Designing a minibinder against a DUF2795 domain-containing protein

The target is a DUF2795 domain-containing protein from Reticulibacter mediterranei.

Target sequence: MEMTMNVDQKHLNQLLRTLHYPVSKGDLIELFRQNGLEAGLISELEAILPDKDFNSANEVLDLIPTWEES

Starting binder sequence: SDKELDKLVDKSLDELKKRVGKGDEKKWEKIREKAKEWARKIGARYSPKELRRMVRGFLAMMFNEMMAKSPKQKKKALEWAKEP

Every structure and every verdict on binding here comes from computation, and none from experiment.

1. We begin with K34E, Y46F, F58L and N64V in the binder, and the modelled interface deteriorates sharply. In the starting design, our baseline, the loop residue Y46 rests against target P50 and L63, and F58 in helix 3 lies on target P65. K34 and N64 contribute little contact. The variant has no reliable placement on the target, so we cannot tell whether the missing hydroxyl, the missing ring or something else is responsible.

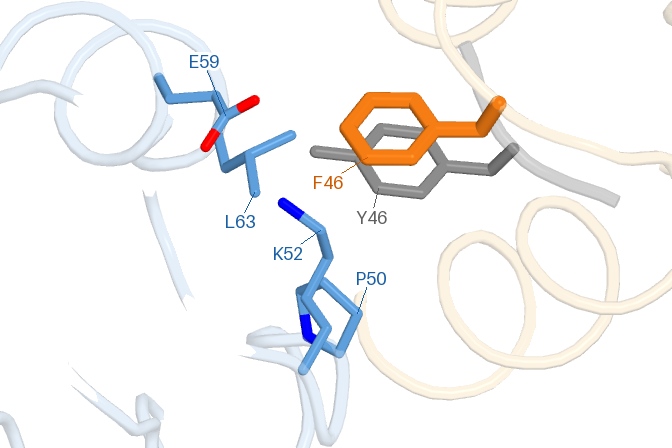
Y46F beside target P50, K52, E59 and L63, with the old side chain in gray, the new one in orange and target residues in blue. The close-ups each come from a single predicted structure, whose polar contacts are dashed; the text follows the consensus of the predictions, so the two can differ.

2. Next come R45V, M61L and E65D, which are predicted to weaken binding greatly. Binder R45, in helix 2, forms a salt bridge with target D62 that valine cannot make. M61, in helix 3, nestles among target E44, L45, I48, P65 and W67, where a branched leucine may fit less well than flexible methionine. Aspartate at binder 65 keeps a negative charge that already sits close to target E44. No dependable pose emerges to test these readings.

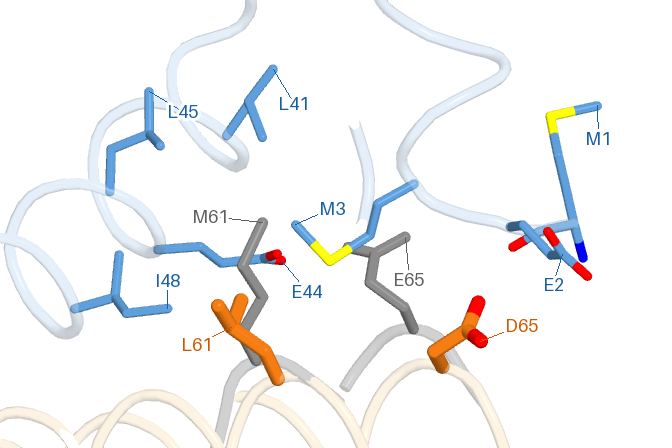
M61L and E65D, with target residues including L41, E44, L45 and I48.

3. With W38G, Y46Q and M61K, predicted affinity decreases steeply. Binder W38, in helix 2, covers target I48 and L63 and hydrogen-bonds to the backbone of the latter. Glycine offers no side chain for either job and tends to destabilize helices. The other changes remove an aromatic ring and bring a charge to a largely nonpolar patch. Any of them could explain why the binder finds no settled position.

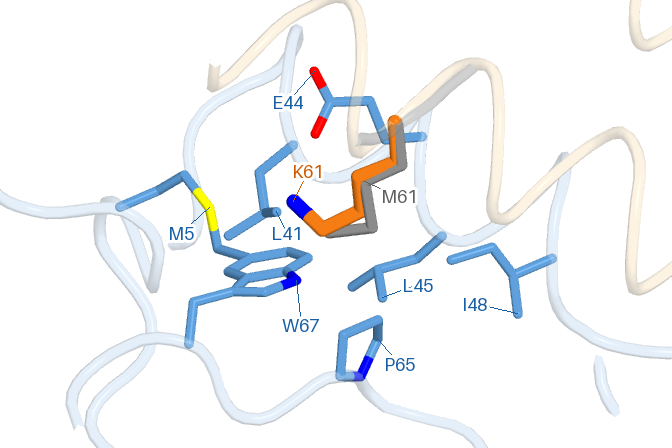
M61K laid onto the baseline pose, near target E44, L45, I48, P65 and W67.

4. This round combines M54F, F58Y, M61R and M66I, and the modelled interface deteriorates badly. Binder M54, in helix 3, shares target P50 and L63 with Y46, and a rigid ring might crowd that spot. Arginine at binder 61 again puts a charge where methionine meets hydrophobic side chains, while M66 only grazes target M3. The pose is too uncertain to judge any change separately.

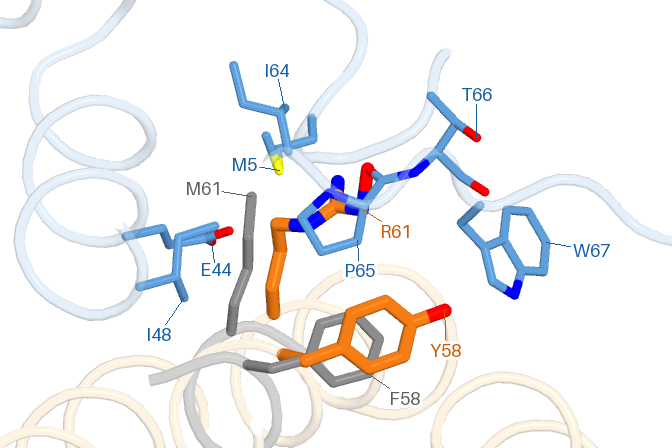
M61R and F58Y, with target E44, I48, P65 and W67 among the residues drawn.

5. R45N, Y46G and N64Q together are predicted to weaken binding severely. Asparagine is short and neutral, so it cannot reproduce the salt bridge to target D62, and glycine gives up the ring that covers target P50 and L63. Losing these neighbouring contacts seems a likelier cause than lengthening binder N64, though there is no trustworthy complex to inspect.

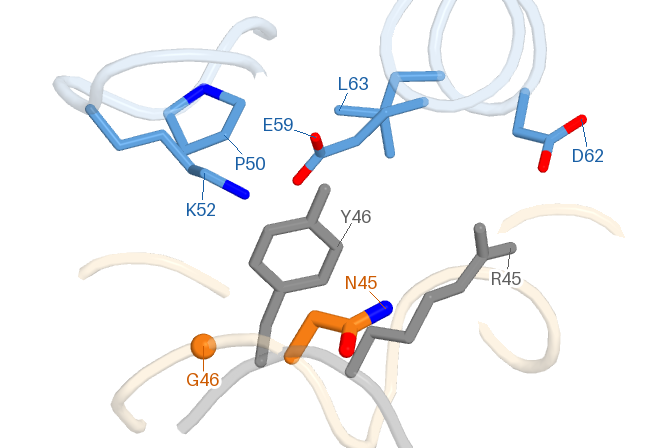
Y46G and R45N next to target P50, D62 and L63.

6. Now we try K34R, N64S and E65L. Predicted affinity decreases by a wide margin, and the binder's placement is unresolved. Binder E65, in helix 3, lies against target E44 and W67, and leucine ought to relieve its repulsion with the glutamate. Perhaps a nonpolar side chain suits that acidic neighbourhood poorly too, or perhaps the other changes disturb the binder's helices.

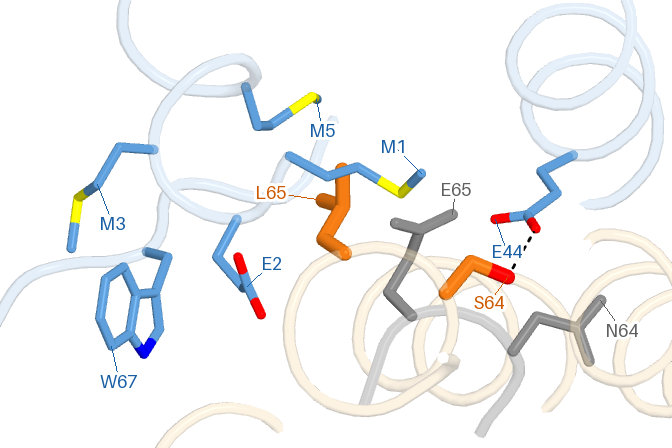
E65L and N64S near target M3, M5, E44 and W67.

7. The changes are F58Y, N64A and E65R, and the modelled interface improves. Binder R65 still leans on target W67, but it now forms salt bridges with target E38 and E44, turning a repulsion into an attraction. Y58 keeps the contact with target P65, A64 only brushes target E44, and binder L78 slips off target S43. The charge reversal is the most plausible source of the gain, although it is not tested alone. All three changes enter the baseline.

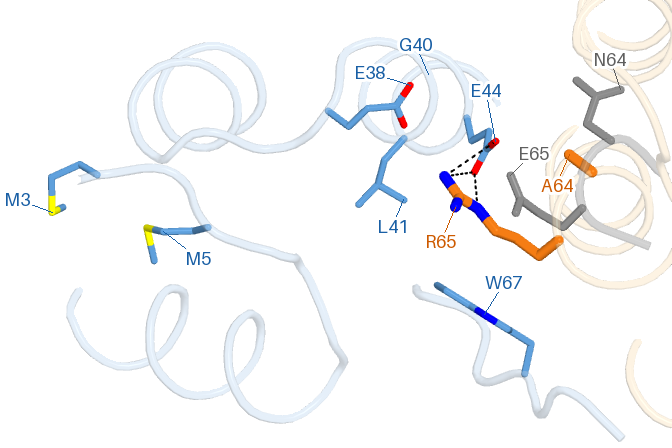
E65R and N64A, with target residues including E38, E44 and W67.

8. On that baseline, W38L, R45F and L78R are predicted to weaken binding substantially. Leucine lacks both the broad ring of W38 and its hydrogen bond to the backbone of target L63, and phenylalanine cannot pair with target D62. Binder L78, in helix 4, touches target E44, so arginine might seem a good match there. With no convincing pose, any such benefit stays hidden.

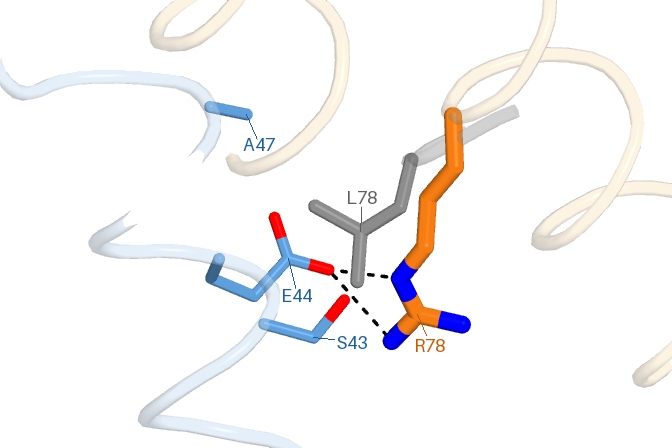
L78R beside target S43, E44 and A47.

9. After I42V, K75R and K82F, predicted affinity is essentially unchanged. Binder V42, in helix 2, reaches target L63 just as isoleucine does, and position 75 remains without a lasting contact. In helix 4, F82 settles onto target E46 and A47, where lysine makes no consistent contact, and L78 returns to target S43. The extra packing brings no net gain in this combination, so the baseline stands.

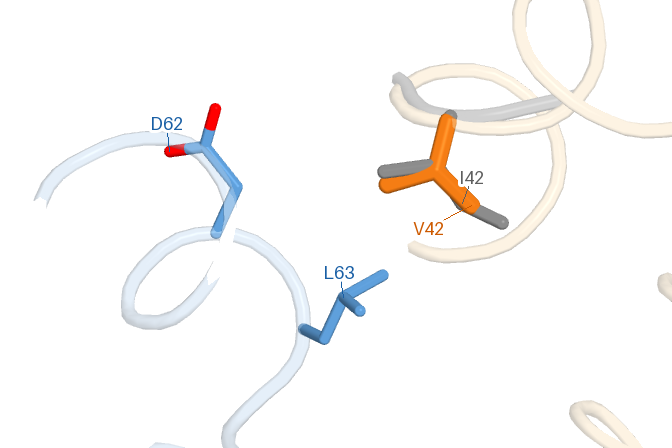
I42V next to target D62 and L63.

10. For K30I, I42T and A64F, the modelled interface deteriorates markedly, leaving no reliable pose. Threonine is about the size of the valine just tolerated at binder 42, but it presents a hydroxyl to target L63, so polarity may be the problem. A bulky ring at binder 64, close to target E44, is another candidate. Binder K30 has no regular target partner to lose.

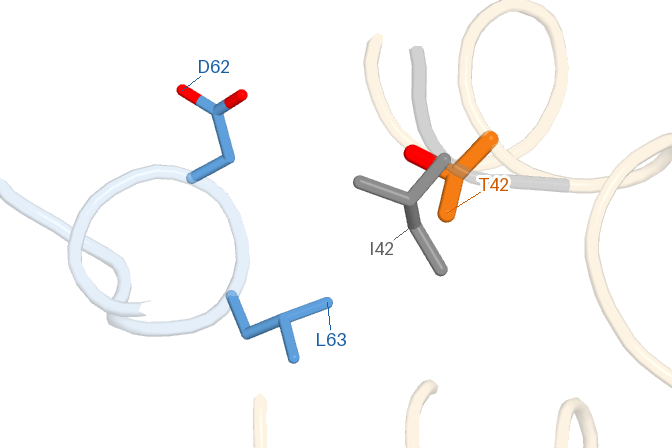
I42T beside target D62 and L63.

11. We turn to R53V, Y58H and A64L, and predicted affinity decreases sharply. Binder R53, in helix 3, hydrogen-bonds to the backbone of target L49, though it also sits near the like charge of target K25. Valine removes both the bond and the repulsion. Histidine offers target P65 a smaller ring, and leucine adds bulk at binder 64. The complex is too poorly defined to separate these effects.

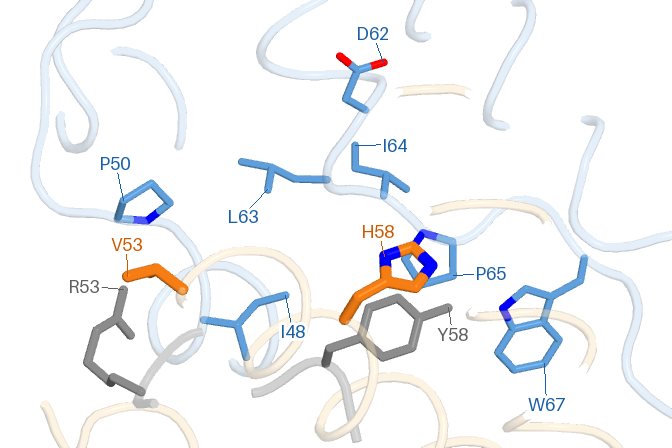
Y58H and R53V, with target I48, P50, L63 and P65 among the residues shown.

12. R45F, Y46R and G57E are predicted to weaken binding a great deal. The salt bridge to target D62 is again sacrificed, and a charged side chain replaces the ring on target P50 and L63. Binder G57, in helix 3, skims target A47 and I48, where there may be little room for glutamate. These remain inferences, since the variant adopts no clear binding position.

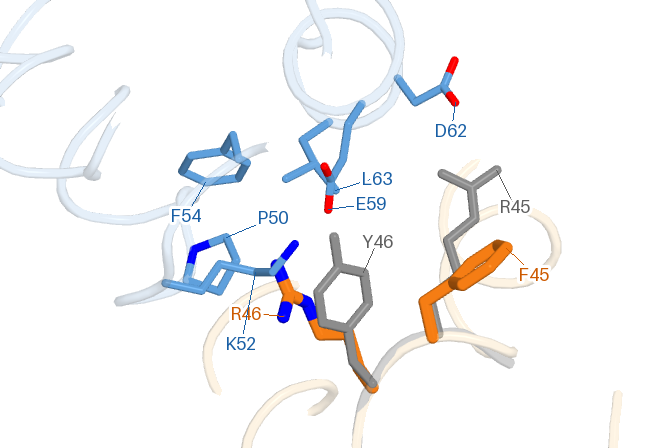
Y46R and R45F laid onto the baseline pose, near target P50, E59, D62 and L63.

13. With A35G, R53H and Y58F, the modelled interface deteriorates considerably. Here we do have a pose to read. Binder H53 hydrogen-bonds to the backbone of target A47 instead of L49, F58 stays on target P65, and R65 loses its salt bridge to target E38. Such modest shifts hardly explain so large a drop. Glycine at binder 35, which makes no stable target contact, may loosen helix 2 just a turn from W38.

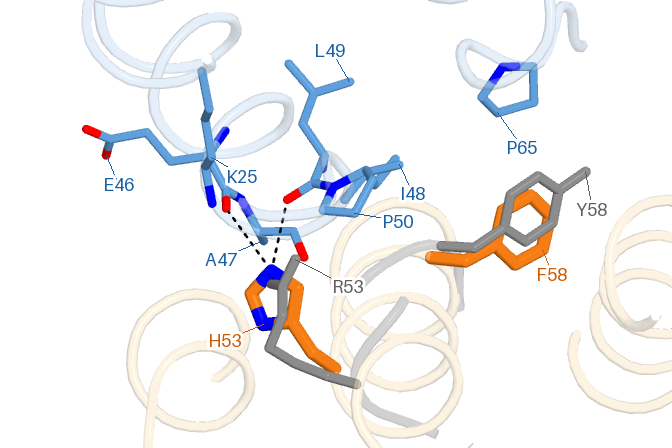
R53H and Y58F, with target residues including K25, A47, L49 and P65.

14. This time the changes are E4A, A60V, K74R and K82F, and predicted affinity increases. Binder F82 again lies on target E46 and A47. V60 and R74 lightly touch target E44 and M1 respectively, while A4 makes no lasting contact. Elsewhere in the binder, Y58 gains target I48 and L78 regains target S43, whereas M61 loses target L45 and R65 loses target E38. Because K82F also appears in the neutral round 9, we cannot credit it alone, and the broader packing may depend on its companions. All four changes join the baseline.

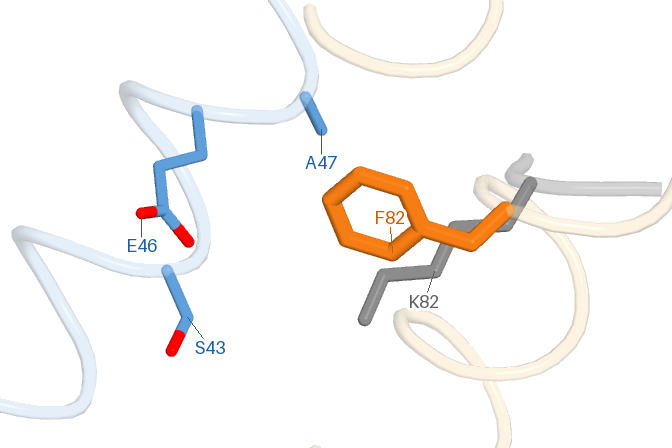
K82F beside target S43, E46 and A47.

15. G57I, M61Y and M62S come next, and they are predicted to weaken binding drastically. Isoleucine adds bulk where binder G57 passes close to target A47 and I48, and tyrosine puts a rigid, polar-tipped ring in the site that M61 fills. Serine is probably too short to match the contact of M62 with target P65. Crowding along helix 3 is a reasonable guess, but no firm pose confirms it.

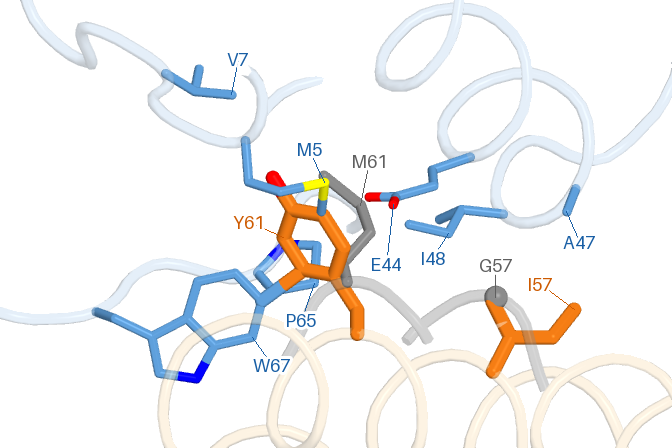
M61Y and G57I near target E44, A47, I48, P65 and W67.

16. When we make E50Y, M54V, M62R and F82K, the modelled interface deteriorates heavily and the pose becomes uncertain. Valine has less reach than binder M54 toward target P50 and L63, and it is less comfortable in a helix. Lysine withdraws the ring from target E46 and A47, and arginine brings a charge beside target P65. Binder E50 only grazes target P50, so it has little contact to lose.

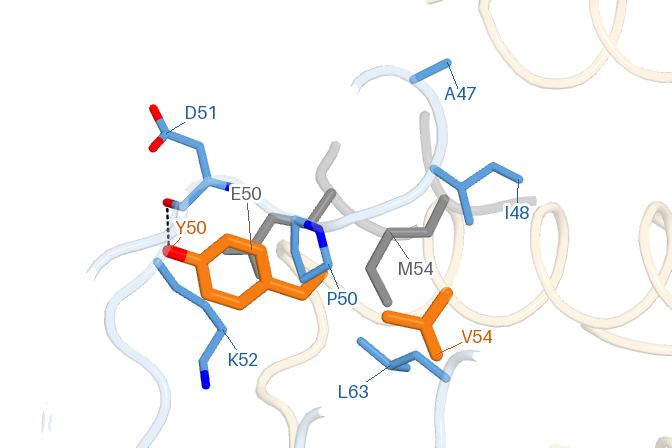
M54V and E50Y, with target I48, P50, K52 and L63 among the residues drawn.

17. Y58H, M62Q and R74Y leave predicted affinity about where it is. Binder H58 keeps target P65 but lets go of I48, and Q62 trades packing on that proline for a hydrogen bond to the backbone of target T66. In helix 4, Y74 lies against target G40 and E44, hydrogen-bonding to the glycine's backbone and to the glutamate. Gains and losses may cancel, which also suggests that Y58H alone does not account for round 11. We keep the baseline.

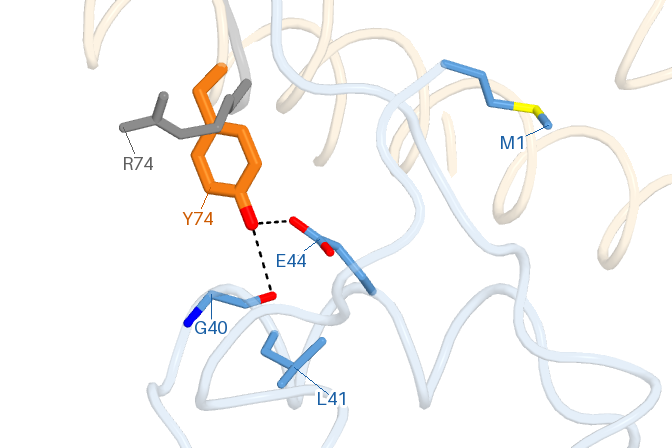
R74Y next to target M1, G40, L41 and E44.

18. The set Y46F, K49D, M54L and M61F is predicted to weaken binding strongly. Binder F61 adds target L41 and L45 but loses I48. F46 keeps only target L63, L54 keeps only target P50, and D49 has no steady partner. Binder W38 loses its hydrogen bond to the target backbone, L78 leaves target E44, and F82 leaves target E46. In return, binder M62 reaches target W67, A64 presses on target E44, and R65 recovers target E38. The binder seems to shift toward these partners at the expense of its hold around target I48 and L63.

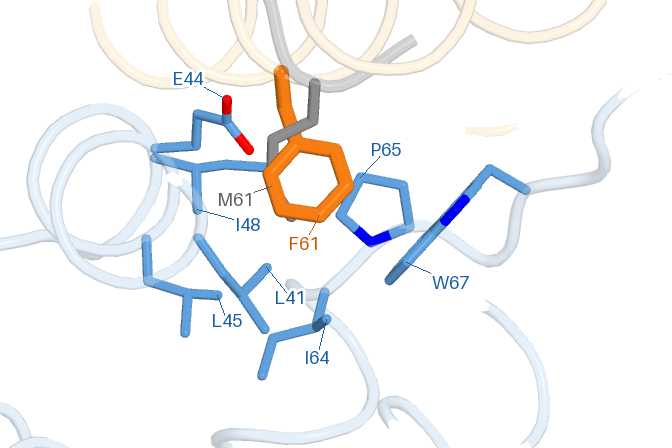
M61F among target L41, E44, L45, I48, P65 and W67.

19. With M54F, G57I, R74E and F82L, predicted affinity decreases greatly, and no credible pose remains. The first two changes, both seen in earlier losses, add bulk facing the target's surface from A47 to P50. Glutamate at binder 74 probably brings a negative charge near target E44, and leucine offers less surface to target E46 and A47 than phenylalanine does. The baseline stays as it is.

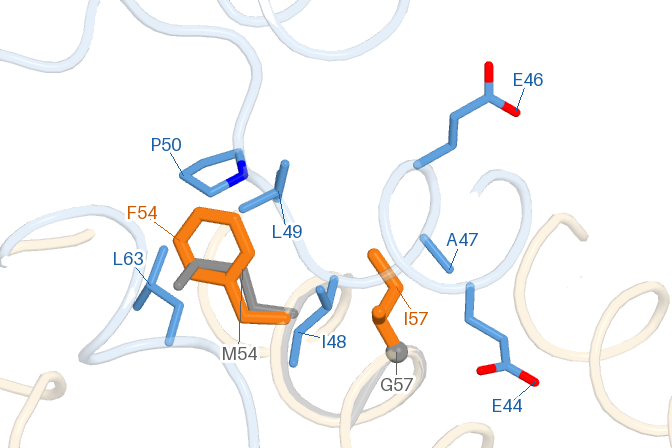
M54F and G57I laid onto the baseline pose, near target A47, I48, P50 and L63.

The best design overall comes from round 14 and carries E4A, F58Y, A60V, N64A, E65R, K74R and K82F. Its modelled interface is confidently placed and greatly improved over the start.

Final binder sequence: SDKALDKLVDKSLDELKKRVGKGDEKKWEKIREKAKEWARKIGARYSPKELRRMVRGYLVMMFARMMAKSPKQRKKALEWAFEP

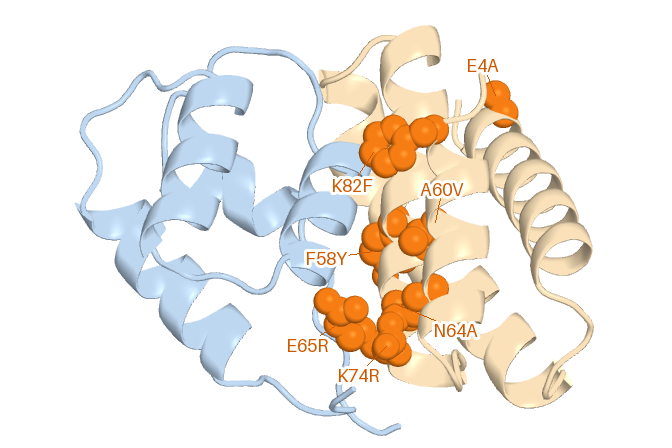
The final complex, with the target in pale blue, the binder in pale orange and the side chains that differ from the start as orange spheres.

So what does this target want? The predictions favor close nonpolar packing over target I48, P50, L63, P65 and W67. The binder supplies it with W38, which also hydrogen-bonds to the target backbone, a small aliphatic residue such as isoleucine or valine at 42, tyrosine at 46, and flexible methionines at 54 and 61. Every variant that replaces W38, Y46, M54 or M61 fares far worse, though always with other changes alongside. Binder 58 appears to want a ring on target P65, with tyrosine in the best design, while 62 can accept glutamine as well as methionine in the right company.

Around that patch, the predictions favor arginines facing the target's acids, with binder R45 on target D62 and binder R65 on target E44 and W67. The additional bridge to target E38 looks dispensable. Binder L78 and F82 extend the packing over target S43, E44, E46 and A47, and small residues seem to suit binder 57 and 64. The things to avoid are a negative charge facing target E44, charged or bulky replacements in the methionine sites, glycine in helix 2, and new contacts that come at the cost of those around target I48 and L63.